# Designing a minibinder against Cmr5

A tyrosine on one of the target's helices marks this site, with nonpolar side chains nearby and a lysine-rich loop at the edge. The target is the bacterial protein Cmr5, associated with the CRISPR type III-B/RAMP module, and the binder is a helical miniprotein of 77 residues. Every structure and effect described here is predicted, and none comes from a binding experiment.

Target sequence: MKNLDYFAAKSGQKILAALESMDKKELEKLINDILLVLHGNGVYACILYLYAREKKKTETAEKLAKEMLGSVRESLGIDFEDLNEKMNNPEDVLRVVNEKICNNTGSLFLVKDLWERTLVYARYGAKAKVKN

Starting binder sequence: NEAEEEALKAHNKKAKKAAIEFLKEALKEEDDDDAEAILELIKELQNVKDDDPEEILKLMIKVLRALIELAKKEEKQ

Backbone model:
């Protein structure tokens, strides 16, 4: 059995590492806002929000998408051809999400659960970085 | 089966609702020409069937393009 919580914690740490230069308070707010969209509107809306929200830099959105899709590949074994190239193109990310995740309820709900756990772990890690 | 189709429809409905809200937020900062294009996308999203994933993807790509282009304009100013 795959341990979804293990992969969520791992990807949460990868998000923290990828965004280590970001202000901790700003990172916590970003993660909270993404969680709200994911929980209320689902996986597809989450990806759209990620790219729509980051007015300042698409780099932040690309780093988050990379780690979140990477965790799906590692934990669920879903093959995303040319993953690194696709992360630089938001349209390709939407296509992959539609074709590989949102095409059935099994993958849809597993990915939603994985990403919710991932973002919760990343949020706790962001809070902890101020402390020793 | 019917239960899976209804769950996917519900997810698509929630995705359309979110896209419309993102576009409405963008409308607050646009002139008449850009506002017309955004309003047309909102209308298309309201009319697309929840069980048409290919058309929903097509519209979501249009939404994504619009939001990214608007963000690029703000950066250059």
């Amino acid at each position: 059995m795959k341990n979804l919580d293990y992969f969520a914690a791992k990807s949460g740490q990868k998000i923290l590492a990828a965004l280590e230069s970001m202000d901790k308070k700003e990172l916590e707010k970003l993660i909270n806002d993404i969680l709200l969209v994911l929980h209320g509107n689902g996986v597809y809306a989450c990806i759209l929000y990620l790219y729509a929200r980051e007015k300042k830099k698409t780099e932040t959105a690309e780093k988050l998408a990379k780690e979140m899709l990477g965790s799906v590949r590692e934990s669920l074994g879903i093959d995303f051809e040319d993953l690194n190239e696709k992360m630089n193109n938001p349209e390709d990310v939407l296509r992959v999400v539609n074709e590989k995740i949102c095409n059935n309820t099994g993958s849809l709900f597993l990915v939603k659960d994985l990403w919710e756990r991932t973002l919760v772990y990343a949020r706790y890690g962001a809070k902890a970085k101020v402390k020793n | 089966n019917e239960a899976e189709e209804e769950a996917l429809k519900a997810h698509n409905k929630k995705a359309k609702k979110a896209a419309i809200e993102f576009l409405k937020e963008a409308l607050k900062e646009e002139d008449d020409d850009d506002a017309e294009a955004i309003l047309e996308l909102i209308k298309e999203l309201q009319n697309v069937k929840d069980d048409d994933p290919e058309e929903i993807l097509k519209l979501m790509i249009k939404v994504l393009r619009a939001l990214i282009e608007l963000a690029k304009k703000e950066e250059k100013q």

The binder's helix 1 runs past the target's N41 and that tyrosine, Y44, while helix 3 lies across the target's L48, P90, E91 and L94. Each trial changes the binder and is compared with the working design, the best one so far.

## Binder helices 2 and 3

Trial 1. What follows from Q46K in helix 2 and E54K in helix 3?

Prediction: Binding is about unchanged in the calculation. Neither position keeps a steady contact with the target before or after, which probably explains why the added positive charge matters so little. The starting binder remains the working design.

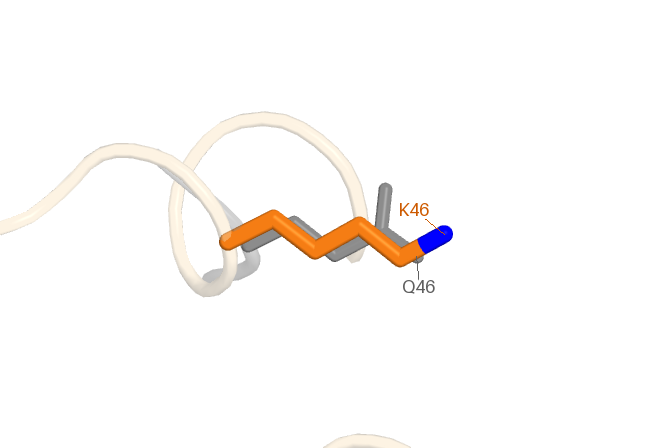
Q46K, with no target residue near enough to draw; close-ups show old side chains in gray, new ones in orange and target residues in blue. These views use one predicted model apiece and draw its polar contacts as dashes; a bond that most other predictions lack is treated as absent in the text.

Trial 2. How does the binder fare with I61V and L64Y in helix 3?

Prediction: It ranks far lower, with no reliable bound arrangement. In the working design, I61 rests on the target's E91, and L64 nestles among the target's L48, Y51, P90, E91 and L94. Tyrosine may be too bulky and polar for that space, though the shorter valine could also contribute. Both changes are dropped.

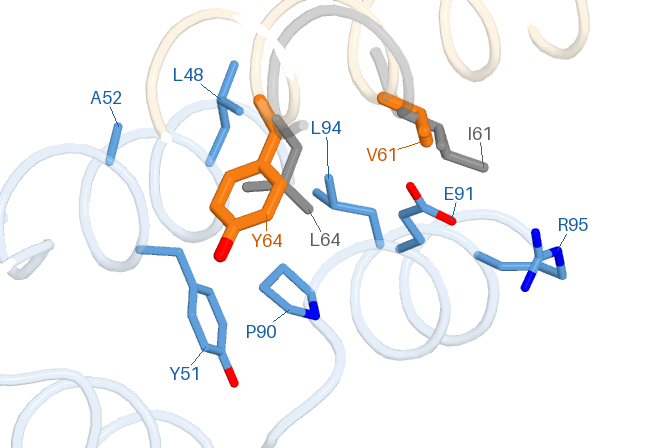
L64Y and I61V beside target L48, Y51, P90, E91 and L94.

## Around the target's N41 and Y44

Trial 3. What does A15V do in helix 1?

Prediction: It is strongly disfavored by the calculation. Valine touches the target's Y44 as alanine does, but the neighbors suffer. The binder's H11 loses its packing and hydrogen bond with Y44, and its K14 loses a backbone hydrogen bond to the target's N41. The branched side chain plausibly pushes the helix out of place, so alanine stays.

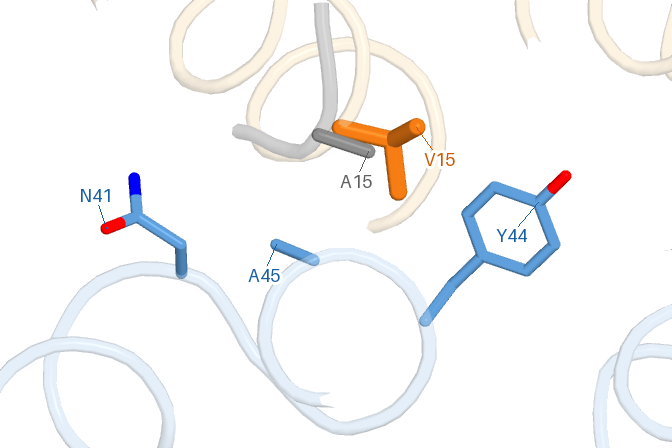
A15V beside target N41, Y44 and A45.

Trial 4. What happens with A18G and E21M in helix 1 and A71K in helix 3?

Prediction: Modelled binding is improved. A18 rests on the target's N41, whereas glycine only grazes N41 and A45. M21 brushes N41, where glutamate has no lasting contact. K71 extends alanine's contact with the target's K55 to include R53. Elsewhere, the binder's F22 gains the target's V37, while its H11 loses Y44. This trial cannot divide the credit, and all three changes enter the working design.

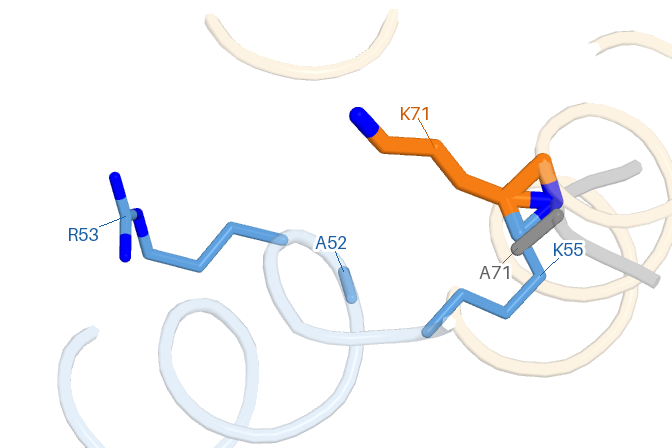
A71K beside target A52, R53 and K55.

Trial 5. What is the effect of A15G in helix 1 with M60I in helix 3?

Prediction: The pair is predicted to weaken binding greatly. Glycine trades alanine's packing on the target's Y44 for a backbone hydrogen bond with N41. Isoleucine keeps methionine's contact with the target's Y44 and adds L48, but the binder's L64 loses E91 and L94. A rigid branch at position 60 may displace helix 3, and glycine may loosen helix 1. Neither change is kept.

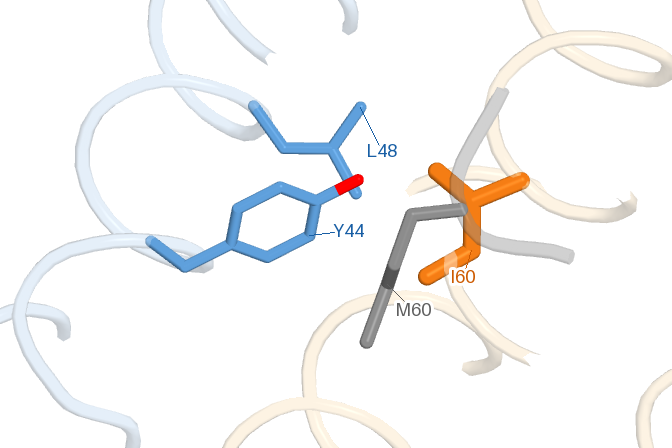
M60I beside target Y44 and L48.

Trial 6. How do E4D, A19G and F22G, all in helix 1, affect the design?

Prediction: It ranks far lower, and the model cannot place it with confidence. Before the changes, E4 touches the target's T105, A19 skims L48, and F22 covers V37, A45, L48 and Y49. Removing the ring probably costs much nonpolar packing, and the extra glycines may destabilize the helix, although these effects are not separated. The working design stands.

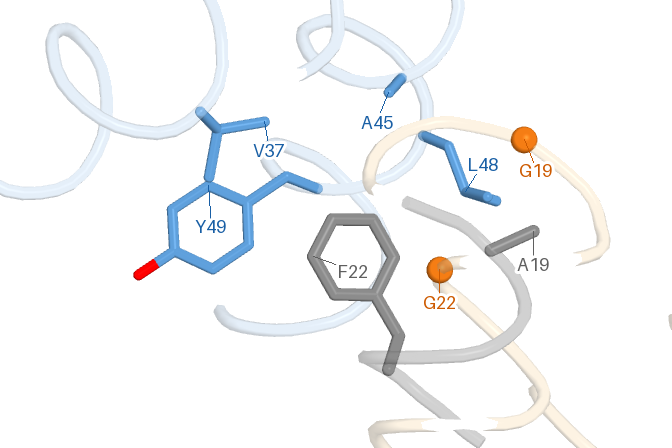
F22G and A19G, laid onto the earlier design's pose, beside target V37, A45, L48 and Y49.

Trial 7. What does G18A alone do in helix 1?

Prediction: Computed binding is reduced. Alanine again presses on the target's N41, and the binder's H11 recovers Y44, but its F22 loses V37. This reversal isolates one change from trial 4 and shows that glycine is preferred in this setting. Although alanine usually makes a better helix, its methyl group may hinder a close approach here. G18 stays.

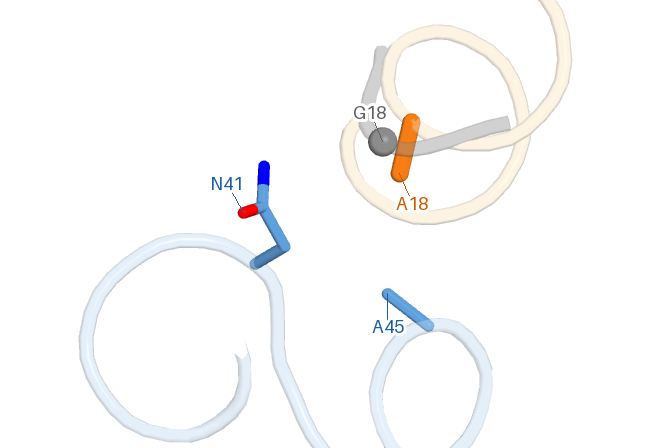
G18A beside target N41 and A45.

## Helix 3 and the flanking contacts of helix 1

Trial 8. What comes of I56V and K72E in helix 3?

Prediction: The calculation disfavors them. Binder position 56 just reaches the target's Y44 with either side chain, and position 72 loses a faint contact with the target's K55. The binder's I61 gains the target's R95, but its R65 also comes near that arginine. Repulsion between the positive charges is a possible cause, since the direct contacts explain little. Both changes are discarded.

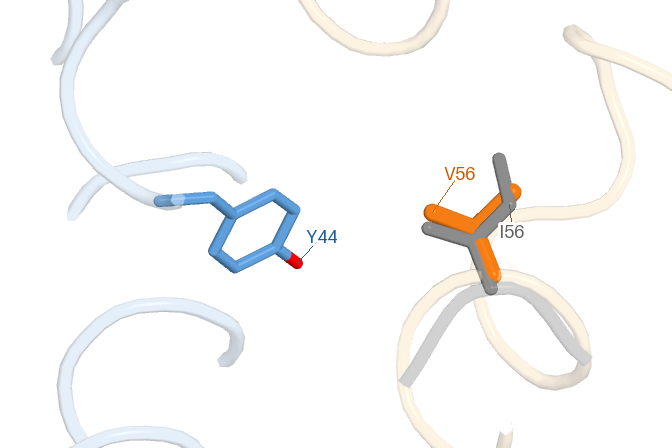
I56V beside target Y44.

Trial 9. Where do L57F and E74A in helix 3 leave the binder?

Prediction: It ranks higher. Phenylalanine keeps leucine's contacts with the target's L94, R95 and N98 and also reaches Y44. The binder's H11, I61 and I68 pick up the target's Y44, L94 and P90 respectively, while contacts with C102 and N104 fade. Position 74 has no stable contact either way, so fuller packing by the ring is the likelier explanation, though it is not tested alone. Both changes are carried forward.

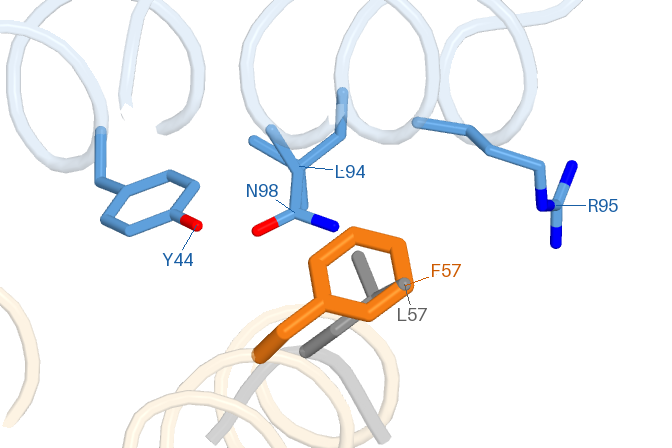
L57F beside target Y44, L94, R95 and N98.

Trial 10. What results from K14S in helix 1 and R65Y in helix 3?

Prediction: Binding is expected to be much weaker. Serine preserves lysine's packing and backbone hydrogen bond with the target's N41. Tyrosine still touches the target's E91, but replaces arginine's salt bridge with a hydrogen bond. The binder's H11 and I68 also lose Y44 and P90. Giving up the charge pair is a plausible cause, without clearing serine of a role. Neither change is adopted.

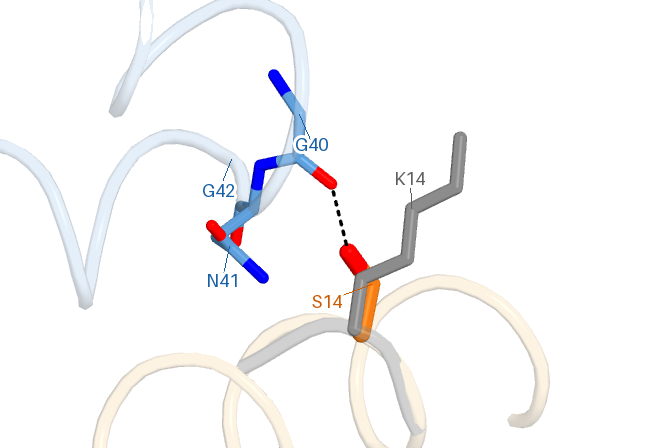
K14S beside target G40, N41 and G42.

Trial 11. How does A15L in helix 1 combine with L64V in helix 3?

Prediction: The combination is heavily disfavored by the calculation, which finds no trustworthy complex. Leucine may crowd the target's Y44, where alanine fits, echoing trial 3. Valine may be too short to replace L64 among the target's L48, P90, E91 and L94. Either could be enough, and both are dropped.

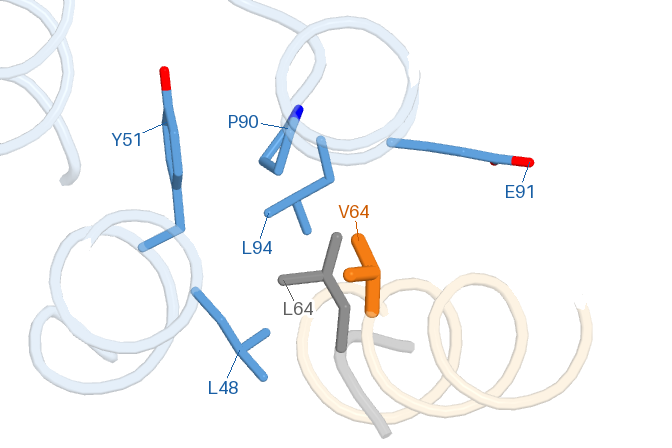
L64V beside target L48, Y51, P90, E91 and L94.

Trial 12. What do L8D in helix 1 and M60K in helix 3 produce?

Prediction: The variant ranks far lower and has no dependable docked position. L8 lightly touches the target's C102, N104, T105 and L108, while M60 lies against Y44. Both changes put charge where a nonpolar side chain sits, and the cost of shielding those charges from water may explain the result. The working design is retained.

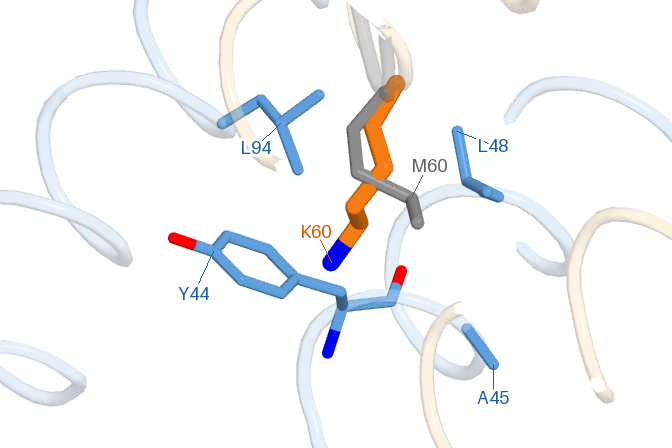
M60K, laid onto the earlier design's pose, beside target Y44, A45, L48 and L94.

## From the target's Y44 to its lysine-rich loop

Trial 13. What is the outcome of A15S in helix 1 with E75A in helix 3?

Prediction: Together they are predicted to strengthen binding. Serine keeps alanine's contact with the target's Y44 and adds a backbone-to-backbone hydrogen bond with N41. The binder's H11 leaves Y44 for G42 and the backbone of V43. A75 still touches the target's K56, but lacks glutamate's hydrogen bond to that backbone and its contact with K55. Serine's small size may suit the tight spot, though neither change is isolated. Both join the working design.

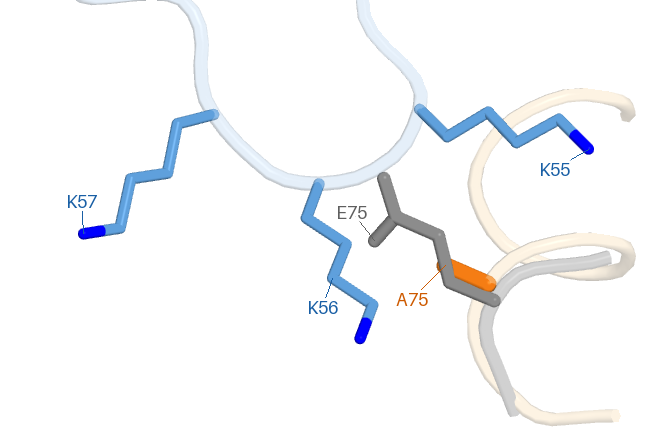
E75A beside target K55, K56 and K57.

Trial 14. How does F22I alone in helix 1 compare?

Prediction: It is favored by the calculation. Isoleucine retains the target's A45, L48 and Y49 and gives up V37. The binder's E29 forms a salt bridge with the target's K55, its L64 reaches Y51, and its K71 reaches K56. Meanwhile, the hydrogen bonds and G42 contact gained in trial 13 disappear. A smaller nonpolar side chain may let the binder settle toward the loop while still covering this patch. I22 is carried forward.

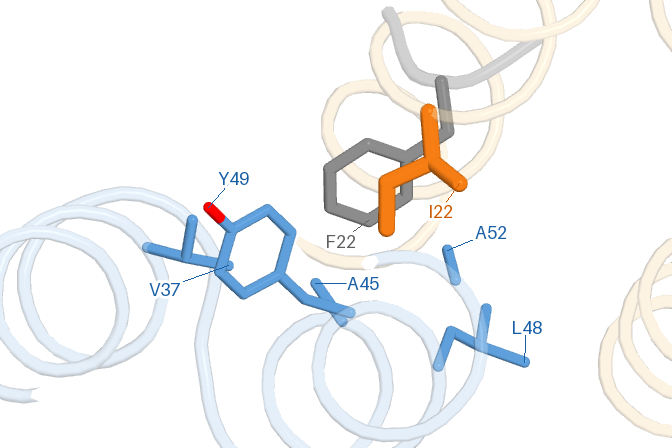
F22I beside target V37, A45, L48, Y49 and A52.

Trial 15. What follows from F57Y, I61D and K71W in helix 3?

Prediction: Computed binding is sharply reduced, with no convincing placement on the target. The changes add a hydroxyl to the ring lying by the target's Y44 and L94, and put an acid beside the target's E91. They also remove a lysine that packs along the loop and hydrogen-bonds to the backbone of the target's Y51, E54 and K57. Any of these could be costly, and none is kept.

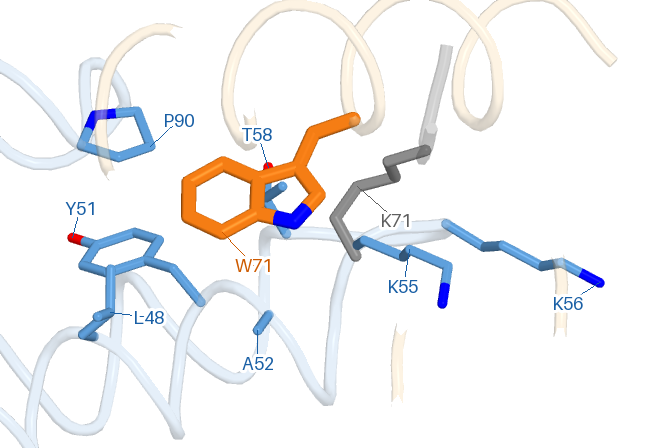
K71W beside target Y51, A52, K55, K56 and T58.

Trial 16. What does V63L do in helix 3?

Prediction: It is predicted to weaken binding greatly. Valine sits against the target's L48, but leucine holds no steady contact. The binder's S15 also loses the target's Y44, and its L64 and R65 lose their packing on E91. The longer side chain seems to disturb the fit of both helices, so valine stays.

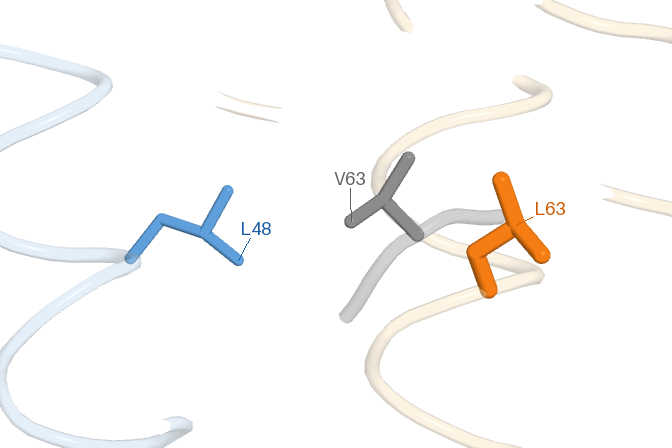
V63L beside target L48.

## The interface as a whole

The best design is the one from trial 14, carrying A15S, A18G, E21M, F22I, L57F, A71K, E74A and E75A. It ranks far higher than the start, and its interface is predicted with confidence.

Final binder sequence: NEAEEEALKAHNKKSKKGAIMILKEALKEEDDDDAEAILELIKELQNVKDDDPEEIFKLMIKVLRALIELKKKAAKQ

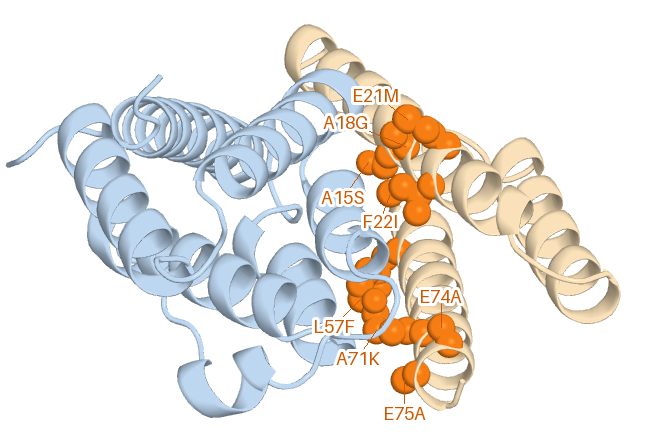
The final complex, with the target in pale blue, the binder in pale orange and side chains that differ from the start as orange spheres.

The predictions favor a closely fitted nonpolar center. The binder's F57 and M60 meet the target's Y44, V63 meets L48, and L64 sits among L48, Y51, P90 and L94, with I61 beside it. On helix 1, they favor isoleucine over phenylalanine at position 22, and small residues facing the target's N41 and Y44: alanine or serine at 15 and glycine at 18.

At the rim, the favored design pairs its R65 with the target's E91 and its E29 with K55, while its K71 hydrogen-bonds to the backbone in and beside the loop.

The clearest things to avoid are valine at binder position 15 and leucine at 63. Combined changes also suggest avoiding charge at 8, 60 or 61, resizing L64, stripping the side chain from 22, or losing the salt bridge at 65.